# Side-chain swaps in a nanobody against a Crenobacter DUF3617 domain-containing protein

Target sequence: MRALIPALFAAALAPAAYAAPTMQPGLWEITTEVTVPGHPGPIPPMRVEQCFTAEQLAKTEHPLPQMQGCTLDDSRRDGDITRWRMHCDNKQGRMSAQGEIRYGPNSYSGGASFTQTVDGKPMTLTHRYQAKRVGVCPKP

Starting nanobody, numbered sequentially along the chain: QVQLQESGGGLVQAGGSLRLSCAASGNTFSLFLMGWYRQAPGKEREFVAAIDDSGDASYADSVKGRFTISRDNAKNTVYLQMNSLKPEDTAVYYCASLFVPYWGQGTQVTVSS

The predicted pose of the binder on its target:
Amino acid sequence: MRALIPALFAAALAPAAYAAPTMQPGLWEITTEVTVPGHPGPIPPMRVEQCFTAEQLAKTEHPLPQMQGCTLDDSRRDGDITRWRMHCDNKQGRMSAQGEIRYGPNSYSGGASFTQTVDGKPMTLTHRYQAKRVGVCPKP
Amino acid sequence: QVQLQESGGGLVQAGGSLRLSCAASGNTFSLFLMGWYRQAPGKEREFVAAIDDSGDASYADSVKGRFTISRDNAKNTVYLQMNSLKPEDTAVYYCASLFVPYWGQGTQVTVSS
């Protein structure tokens, strides 16, 4: 009597893992350090709180800085990083802006450069961003 | 759009004082960080002072102890008190929004010896 042992082929199921949302909804504290031309170091940081709802993050997982009077020229996501370019027009001409932000579920960090021609010469201002989720959004 | 209008410039003797004002209009986000720059003839525009919406201020080394930046958030107005003025303080002084940079038209300050 020859016993045939059936070969078990384990089908390797690829894990159906989708990356978690880049940012969790909630109340976020955003710290911006501004470096202005002609100052040797950053000006004391500015802090704001912003609520990011689940609805907002479902539409835009990598929210960009909102800047009135600016037009988004390009935005490219590479994993956790979004790189962007904008231009902003005012009475004194055009400012170009570009930045890069790395997003995580409970924090993000990055920077931006803002360049305009002032008196015939380029003048560049920079931002450094750090943000962290600090709680739940306040009720209306 | 942010709009900025400076006033209070003029001619003053060395050792004197002037107070500059900057009336600002625009969205509140753009007015978080306000400041003053100056430009002397033949020179680049240089940083003077900045103030955040909480009243925390920073200064260029050349003006520390002589100049004071302040703001009145109810009036959306930024001030530069300039004391112990020197001839090297002679410049056009520009109010600026510094979170996203916008500039005023400038006001002339002339310090005679």

All structures and binding effects described here were predicted by computer, not measured.

## Step 1: Leu33 to Met

The predicted effect of Leu33 to Met on affinity was detrimental. In the starting design, which served as the first incumbent, this CDR1 leucine packed against the target's Val34 and Ile43. The variant could not be placed reliably, but a flexible, unbranched methionine may have suited that hydrophobic patch less well. Leucine stayed.

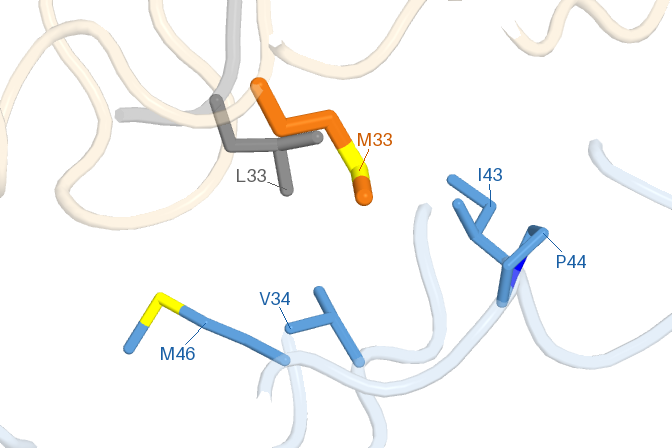
Leu33 to Met, with the old side chain gray, the new one orange, and target Val34, Ile43, Pro44 and Met46 blue. Throughout, dashed lines are the polar contacts of just the one model drawn; the description keeps to bonds found in a majority of the models.

## Step 2: Val100 to Thr

In silico, the Val100 to Thr variant's affinity fell below the incumbent's. This CDR3 valine had rested on the target's Met67. Threonine has a similar shape but trades a methyl for a hydroxyl, possibly a small liability beside methionine. With no trustworthy model of the complex, the cause remained uncertain, and valine was retained.

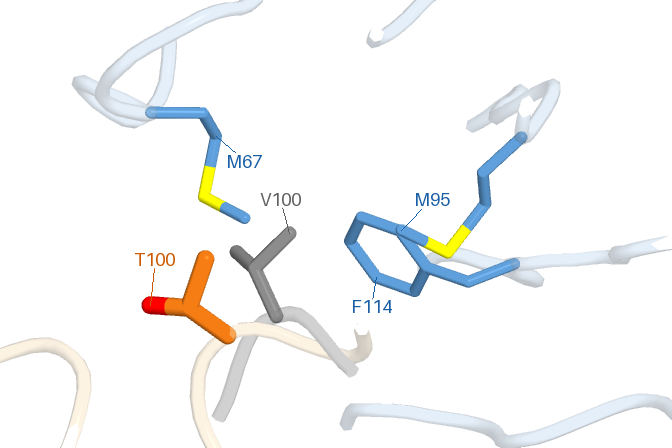
Val100 to Thr, shown with target Met67, Met95 and Phe114.

## Step 3: Phe99 to Thr and Val100 to Thr

With Phe99 to Thr and Val100 to Thr together, the predicted interface was about as good as the incumbent's. In CDR3, Phe99 had covered target Thr32, Met46 and His127. Thr99 kept only the Met46 packing and the backbone hydrogen bond to His127, while Thr100 still met Met67. Binder Tyr102 lost its hydrogen bond to the target's Gln68 backbone.

The contacts did not explain why the pair fared better than Thr100 alone, but threonine was evidently not always costly there. Neither swap was kept.

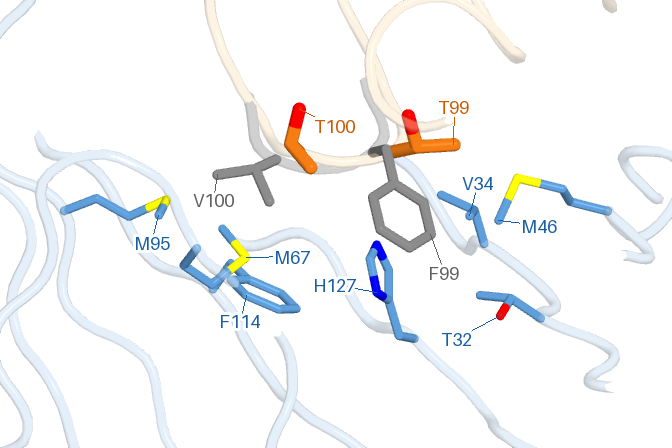
Phe99 to Thr and Val100 to Thr, with target Thr32, Met46, Met67 and His127 among the residues drawn.

## Step 4: Ser58 to Arg

In the Ser58 to Arg variant, predicted recognition of the target was poorer. The CDR2 serine had only grazed target loop residues His39, Ile43 and Pro44. A long, charged arginine might have crowded them without finding an acidic partner, although the variant gave no dependable binding geometry to check this against. The swap was dropped.

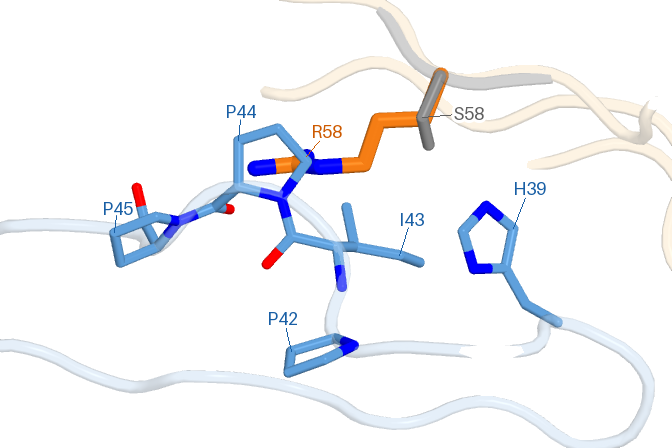
Ser58 to Arg, overlaid on the earlier design's pose beside target His39, Ile43 and Pro44.

## Step 5: Leu98 to Phe

The expected effect of Leu98 to Phe on affinity was unfavorable. This CDR3 leucine had packed against Val36 in a target loop. The variant's placement was uncertain, so I could only infer that a broad, rigid ring fitted the spot less well than a branched aliphatic chain. Leucine remained.

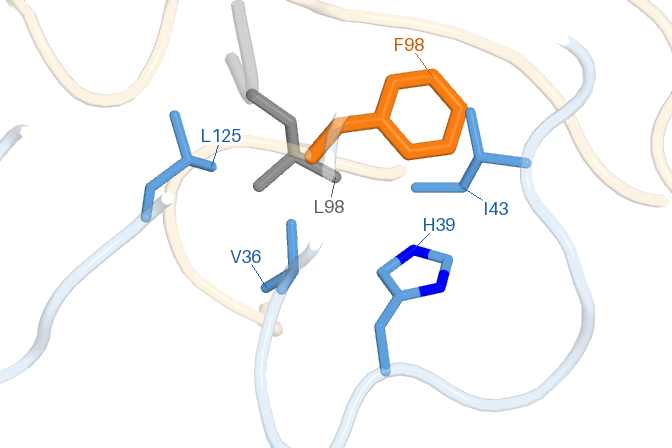
Leu98 to Phe, shown with target Val36, His39, Ile43 and Leu125.

## Step 6: Asn27 to Pro

Computed affinity for Asn27 to Pro was on par with the incumbent's. The CDR1 asparagine had hydrogen-bonded to target Gln68, whereas proline made no lasting contact. Binder Tyr102 also lost its bond to the Gln68 backbone. Both bonds seemed dispensable, perhaps because water could replace them, but without a gain the incumbent stood.

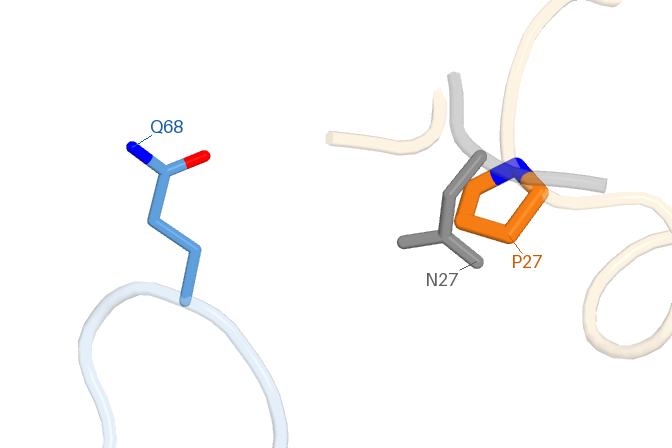
Asn27 to Pro, shown with target Gln68.

## Step 7: Asp53 to Asn

For Asp53 to Asn, the modelled interface came out better than the incumbent's. Neither side chain at this CDR2 position touched the target consistently. Elsewhere, binder Gln1 gained a backbone hydrogen bond to target Gln68, binder Asp52 met target Met46, and binder Trp103 met target Val118. The binder's Pro101 left target Leu125, and its Tyr102 lost the bond to Gln68.

Removing a negative charge may have helped neighboring Asp52 settle against the target, though any such effect was indirect. This variant became the incumbent.

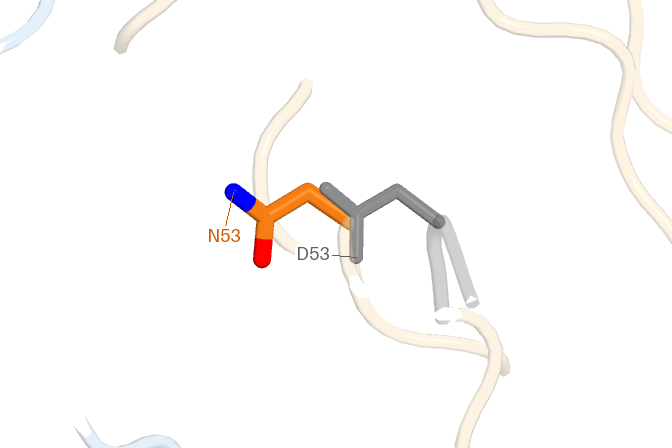
Asp53 to Asn, with no target residue near enough to draw.

## Step 8: Ala57 to Met and Pro101 to Gln

With Ala57 to Met and Pro101 to Gln, recognition was predicted to be weaker. Position 57 in CDR2 made no stable contact either way. In CDR3, Pro101 had lain against target Met95, Phe114 and Gln116; glutamine packed on Met95 and Leu125 and hydrogen-bonded to the Met123 backbone.

The binder gained packing through Gln1, Phe29 and Trp103 but lost some through Tyr37, Asp52 and Leu98. A polar amide may have suited this largely hydrophobic strand surface poorly, but the swaps were not separated. Both were discarded.

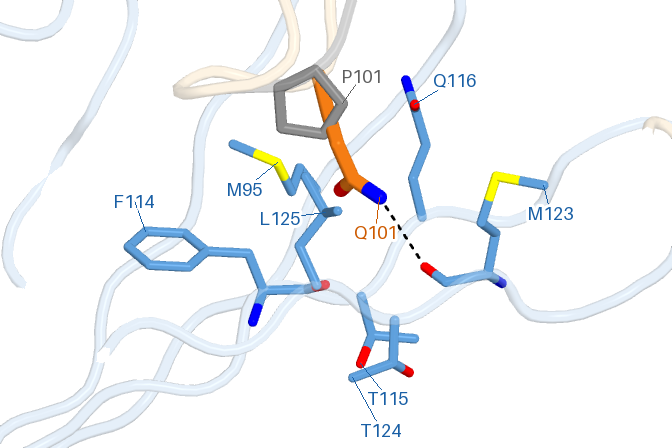
Pro101 to Gln, with target Met95, Phe114, Gln116, Met123 and Leu125 among the residues drawn.

## Step 9: Leu31 to Arg

Leu31 to Arg had a detrimental effect on predicted affinity. Neither residue at this CDR1 position held a contact with the target, yet the nanobody shifted. Its Tyr37 gained packing on target Val36, while its Trp103 lost a backbone hydrogen bond to target Gln92 and packing on Val118. The cost appeared indirect, and the swap was set aside.

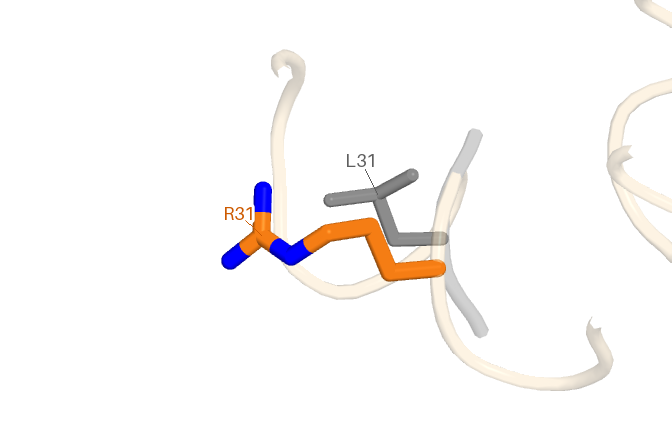
Leu31 to Arg, with no target residue within drawing range.

## Step 10: Leu33 to Met

In silico, Leu33 to Met on the Asn53 background bound far more weakly than the incumbent. Leucine had touched target Val34 and Ile43, but methionine reached only Ile43. Binder Pro101 regained target Leu125, while binder Trp103 lost its backbone bond to target Gln92. This again suggested a preference for leucine's shape, and leucine stayed.

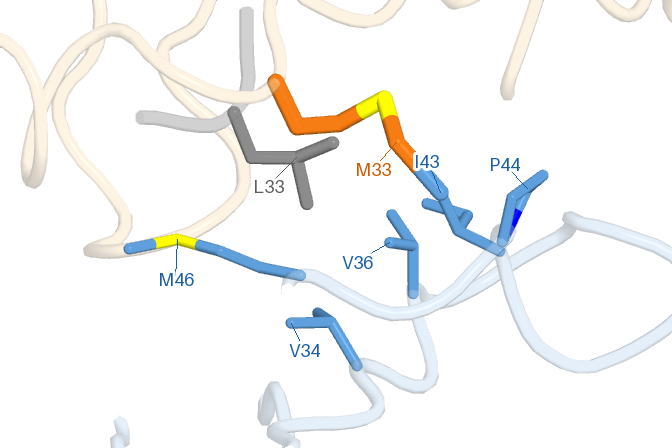
Leu33 to Met, shown with target Val34, Val36, Ile43, Pro44 and Met46.

## Step 11: Phe32 to Leu

The predicted interface for Phe32 to Leu improved on the incumbent's. By then this CDR1 phenylalanine only brushed target Met46, whereas leucine packed against target Val48. Binder Trp103 lost its contact with target Val118. The smaller hydrophobic side chain probably sat more comfortably at this edge of the interface. Leu32 joined Asn53 in the new incumbent.

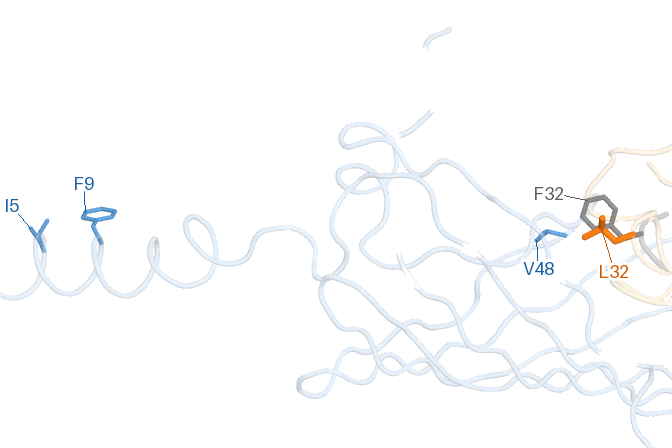
Phe32 to Leu, shown with target Ile5, Phe9 and Val48.

## Step 12: Leu98 to Phe

In the Leu98 to Phe variant of this incumbent, computed recognition was far poorer. Phenylalanine gave up leucine's packing on target Val36 and made a backbone hydrogen bond to His127 instead. Binder Glu44 lost its packing and salt bridge with target Lys121, and binder Phe99 left target Val34.

New contacts from binder Tyr37 to target Val36 and binder Arg45 to target Met123 did not compensate. The ring seemed to disturb the fit well beyond its own position, and it was rejected.

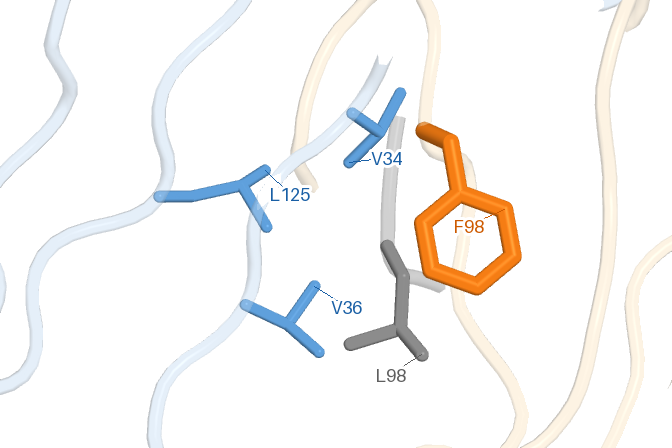
Leu98 to Phe, shown with target Val34, Val36 and Leu125.

## Step 13: Leu33 to Met

The modelled effect of Leu33 to Met on affinity, now alongside Leu32, was strongly detrimental. Methionine touched the same target residues as leucine: Val34, Ile43 and Met46. The only contact lost was between binder Phe47 and target Gly38, which hardly explained so large a drop. Leucine may simply have packed more snugly, and it was kept.

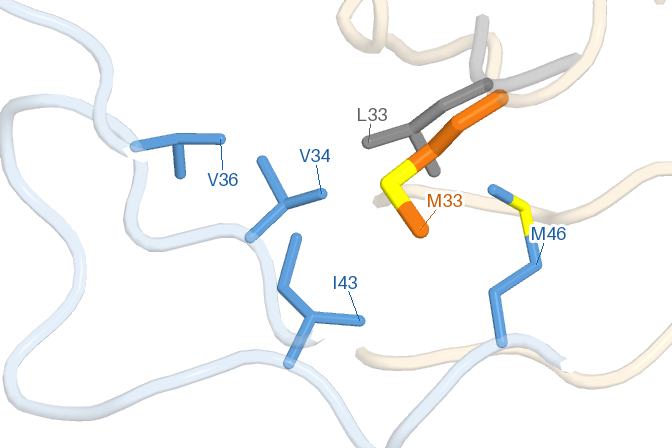
Leu33 to Met, shown with target Val34, Val36, Ile43 and Met46.

## Step 14: Phe99 to Val

Computed affinity declined with Phe99 to Val. The ring had spanned target strand residues Thr32, Val34, Met46 and His127. Valine retained only His127, including the backbone hydrogen bond, and binder Pro101 lost its packing on target Gln116. Reduced coverage was a plausible cause, although the neutral double swap in step 3 showed that a small residue here was not always penalized. Phenylalanine stayed.

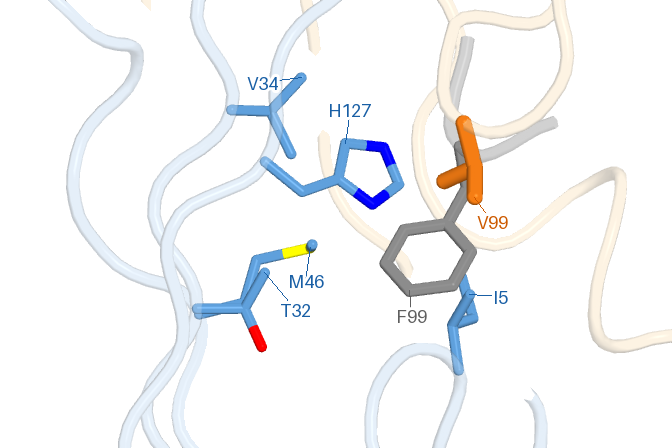
Phe99 to Val, with target Thr32, Val34, Met46 and His127 among the residues drawn.

## Step 15: Leu31 to Arg and Phe99 to Thr

For Leu31 to Arg with Phe99 to Thr, the predicted interface was much worse than the incumbent's. Arg31 only skimmed target Ala3 and Met46. Thr99 lost the ring's broad packing and the backbone hydrogen bond, barely reaching target Met46 and His127.

The binder picked up contacts through Phe47, Asn53 and Asp56, but lost its links to target Gly38, Pro65 and Gln68. Either swap could have contributed, and neither was carried forward.

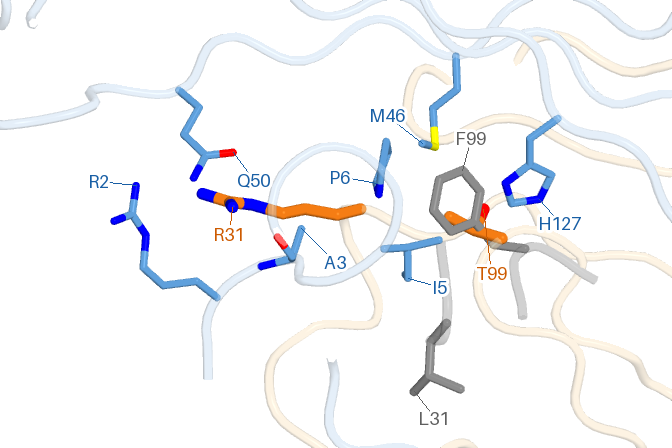
Leu31 to Arg and Phe99 to Thr, with target Ala3, Met46 and His127 among the residues drawn.

## Step 16: Leu31 to Arg and Pro101 to Phe

With Leu31 to Arg and Pro101 to Phe, predicted recognition improved. Arg31 made no persistent contact. Phe101 kept proline's target partners Met95, Phe114 and Gln116, added Pro37, Met123, Thr124 and Leu125, and formed a backbone hydrogen bond to Gln116. Binder Arg45 lost its salt bridge to target Asp119, and binder Phe47 left target Gly38.

An aromatic ring could plausibly fill hydrophobic space that proline had left open. However, Phe101 was never tried alone, and Arg31 alone had been tried only on an earlier background, so the credit went to the pair. Both entered the incumbent.

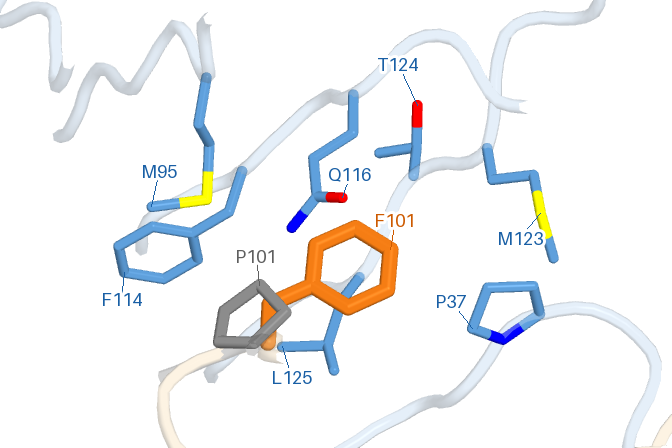
Pro101 to Phe, shown with target Pro37, Met95, Phe114, Gln116, Met123, Thr124 and Leu125.

## Step 17: Tyr102 to His

Essentially no effect on affinity was expected from Tyr102 to His. The CDR3 tyrosine had packed against target loop residues Asn90 and Gln92, while the smaller histidine made only glancing contact with those and Gln116. Close packing on this polar patch apparently mattered little. The incumbent was unchanged.

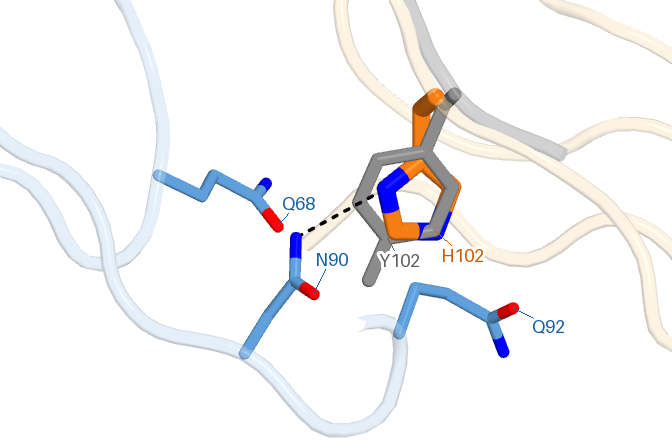
Tyr102 to His, shown with target Gln68, Asn90 and Gln92.

## The best design and what the target wants

The best design carried Leu31 to Arg, Phe32 to Leu, Asp53 to Asn and Pro101 to Phe. It was predicted to bind far better than the start, with a confidently modelled interface.

Final sequence: QVQLQESGGGLVQAGGSLRLSCAASGNTFSRLLMGWYRQAPGKEREFVAAIDNSGDASYADSVKGRFTISRDNAKNTVYLQMNSLKPEDTAVYYCASLFVFYWGQGTQVTVSS

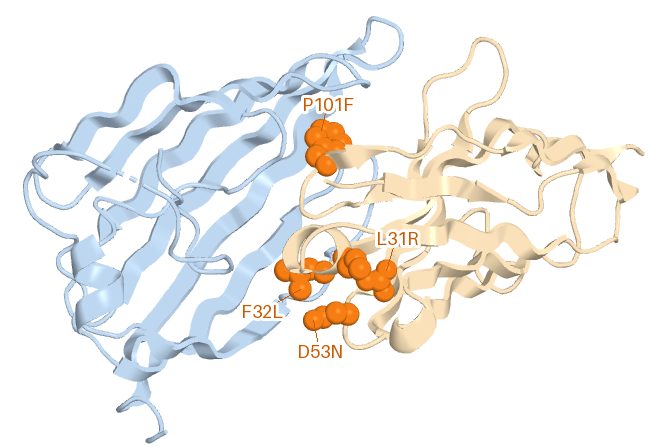
The final complex, with the target pale blue, the nanobody pale orange, and side chains that differ from the start as orange spheres.

The predictions favored a hydrophobic interface centered on CDR3. They preferred leucine at binder position 33, against target Val34, Ile43 and Met46, and at 98, against Val36 and Leu125. Phenylalanine was the safest choice at 99, over target Thr32, Val34, Met46 and His127, as was valine at 100, beside Met67. At 101, a large aromatic side chain facing target Met95, Phe114, Met123 and Leu125 was favored, at least together with Arg31.

The framework supplied support that no swap tested directly. Binder Tyr37, Arg45, Phe47 and Trp103 packed against the target, while binder Gln39 and Glu44 paired with target Asp119 and Lys121. At the margins, the models preferred Leu32 and neutral Asn53, though neither held a steady contact in the final complex, and they tolerated the swaps at 27 and 102.

Above all, the predictions argued against methionine at 33 and phenylalanine at 98. They also discouraged arginine at 58 and, less consistently, a small residue at 99 or threonine at 100.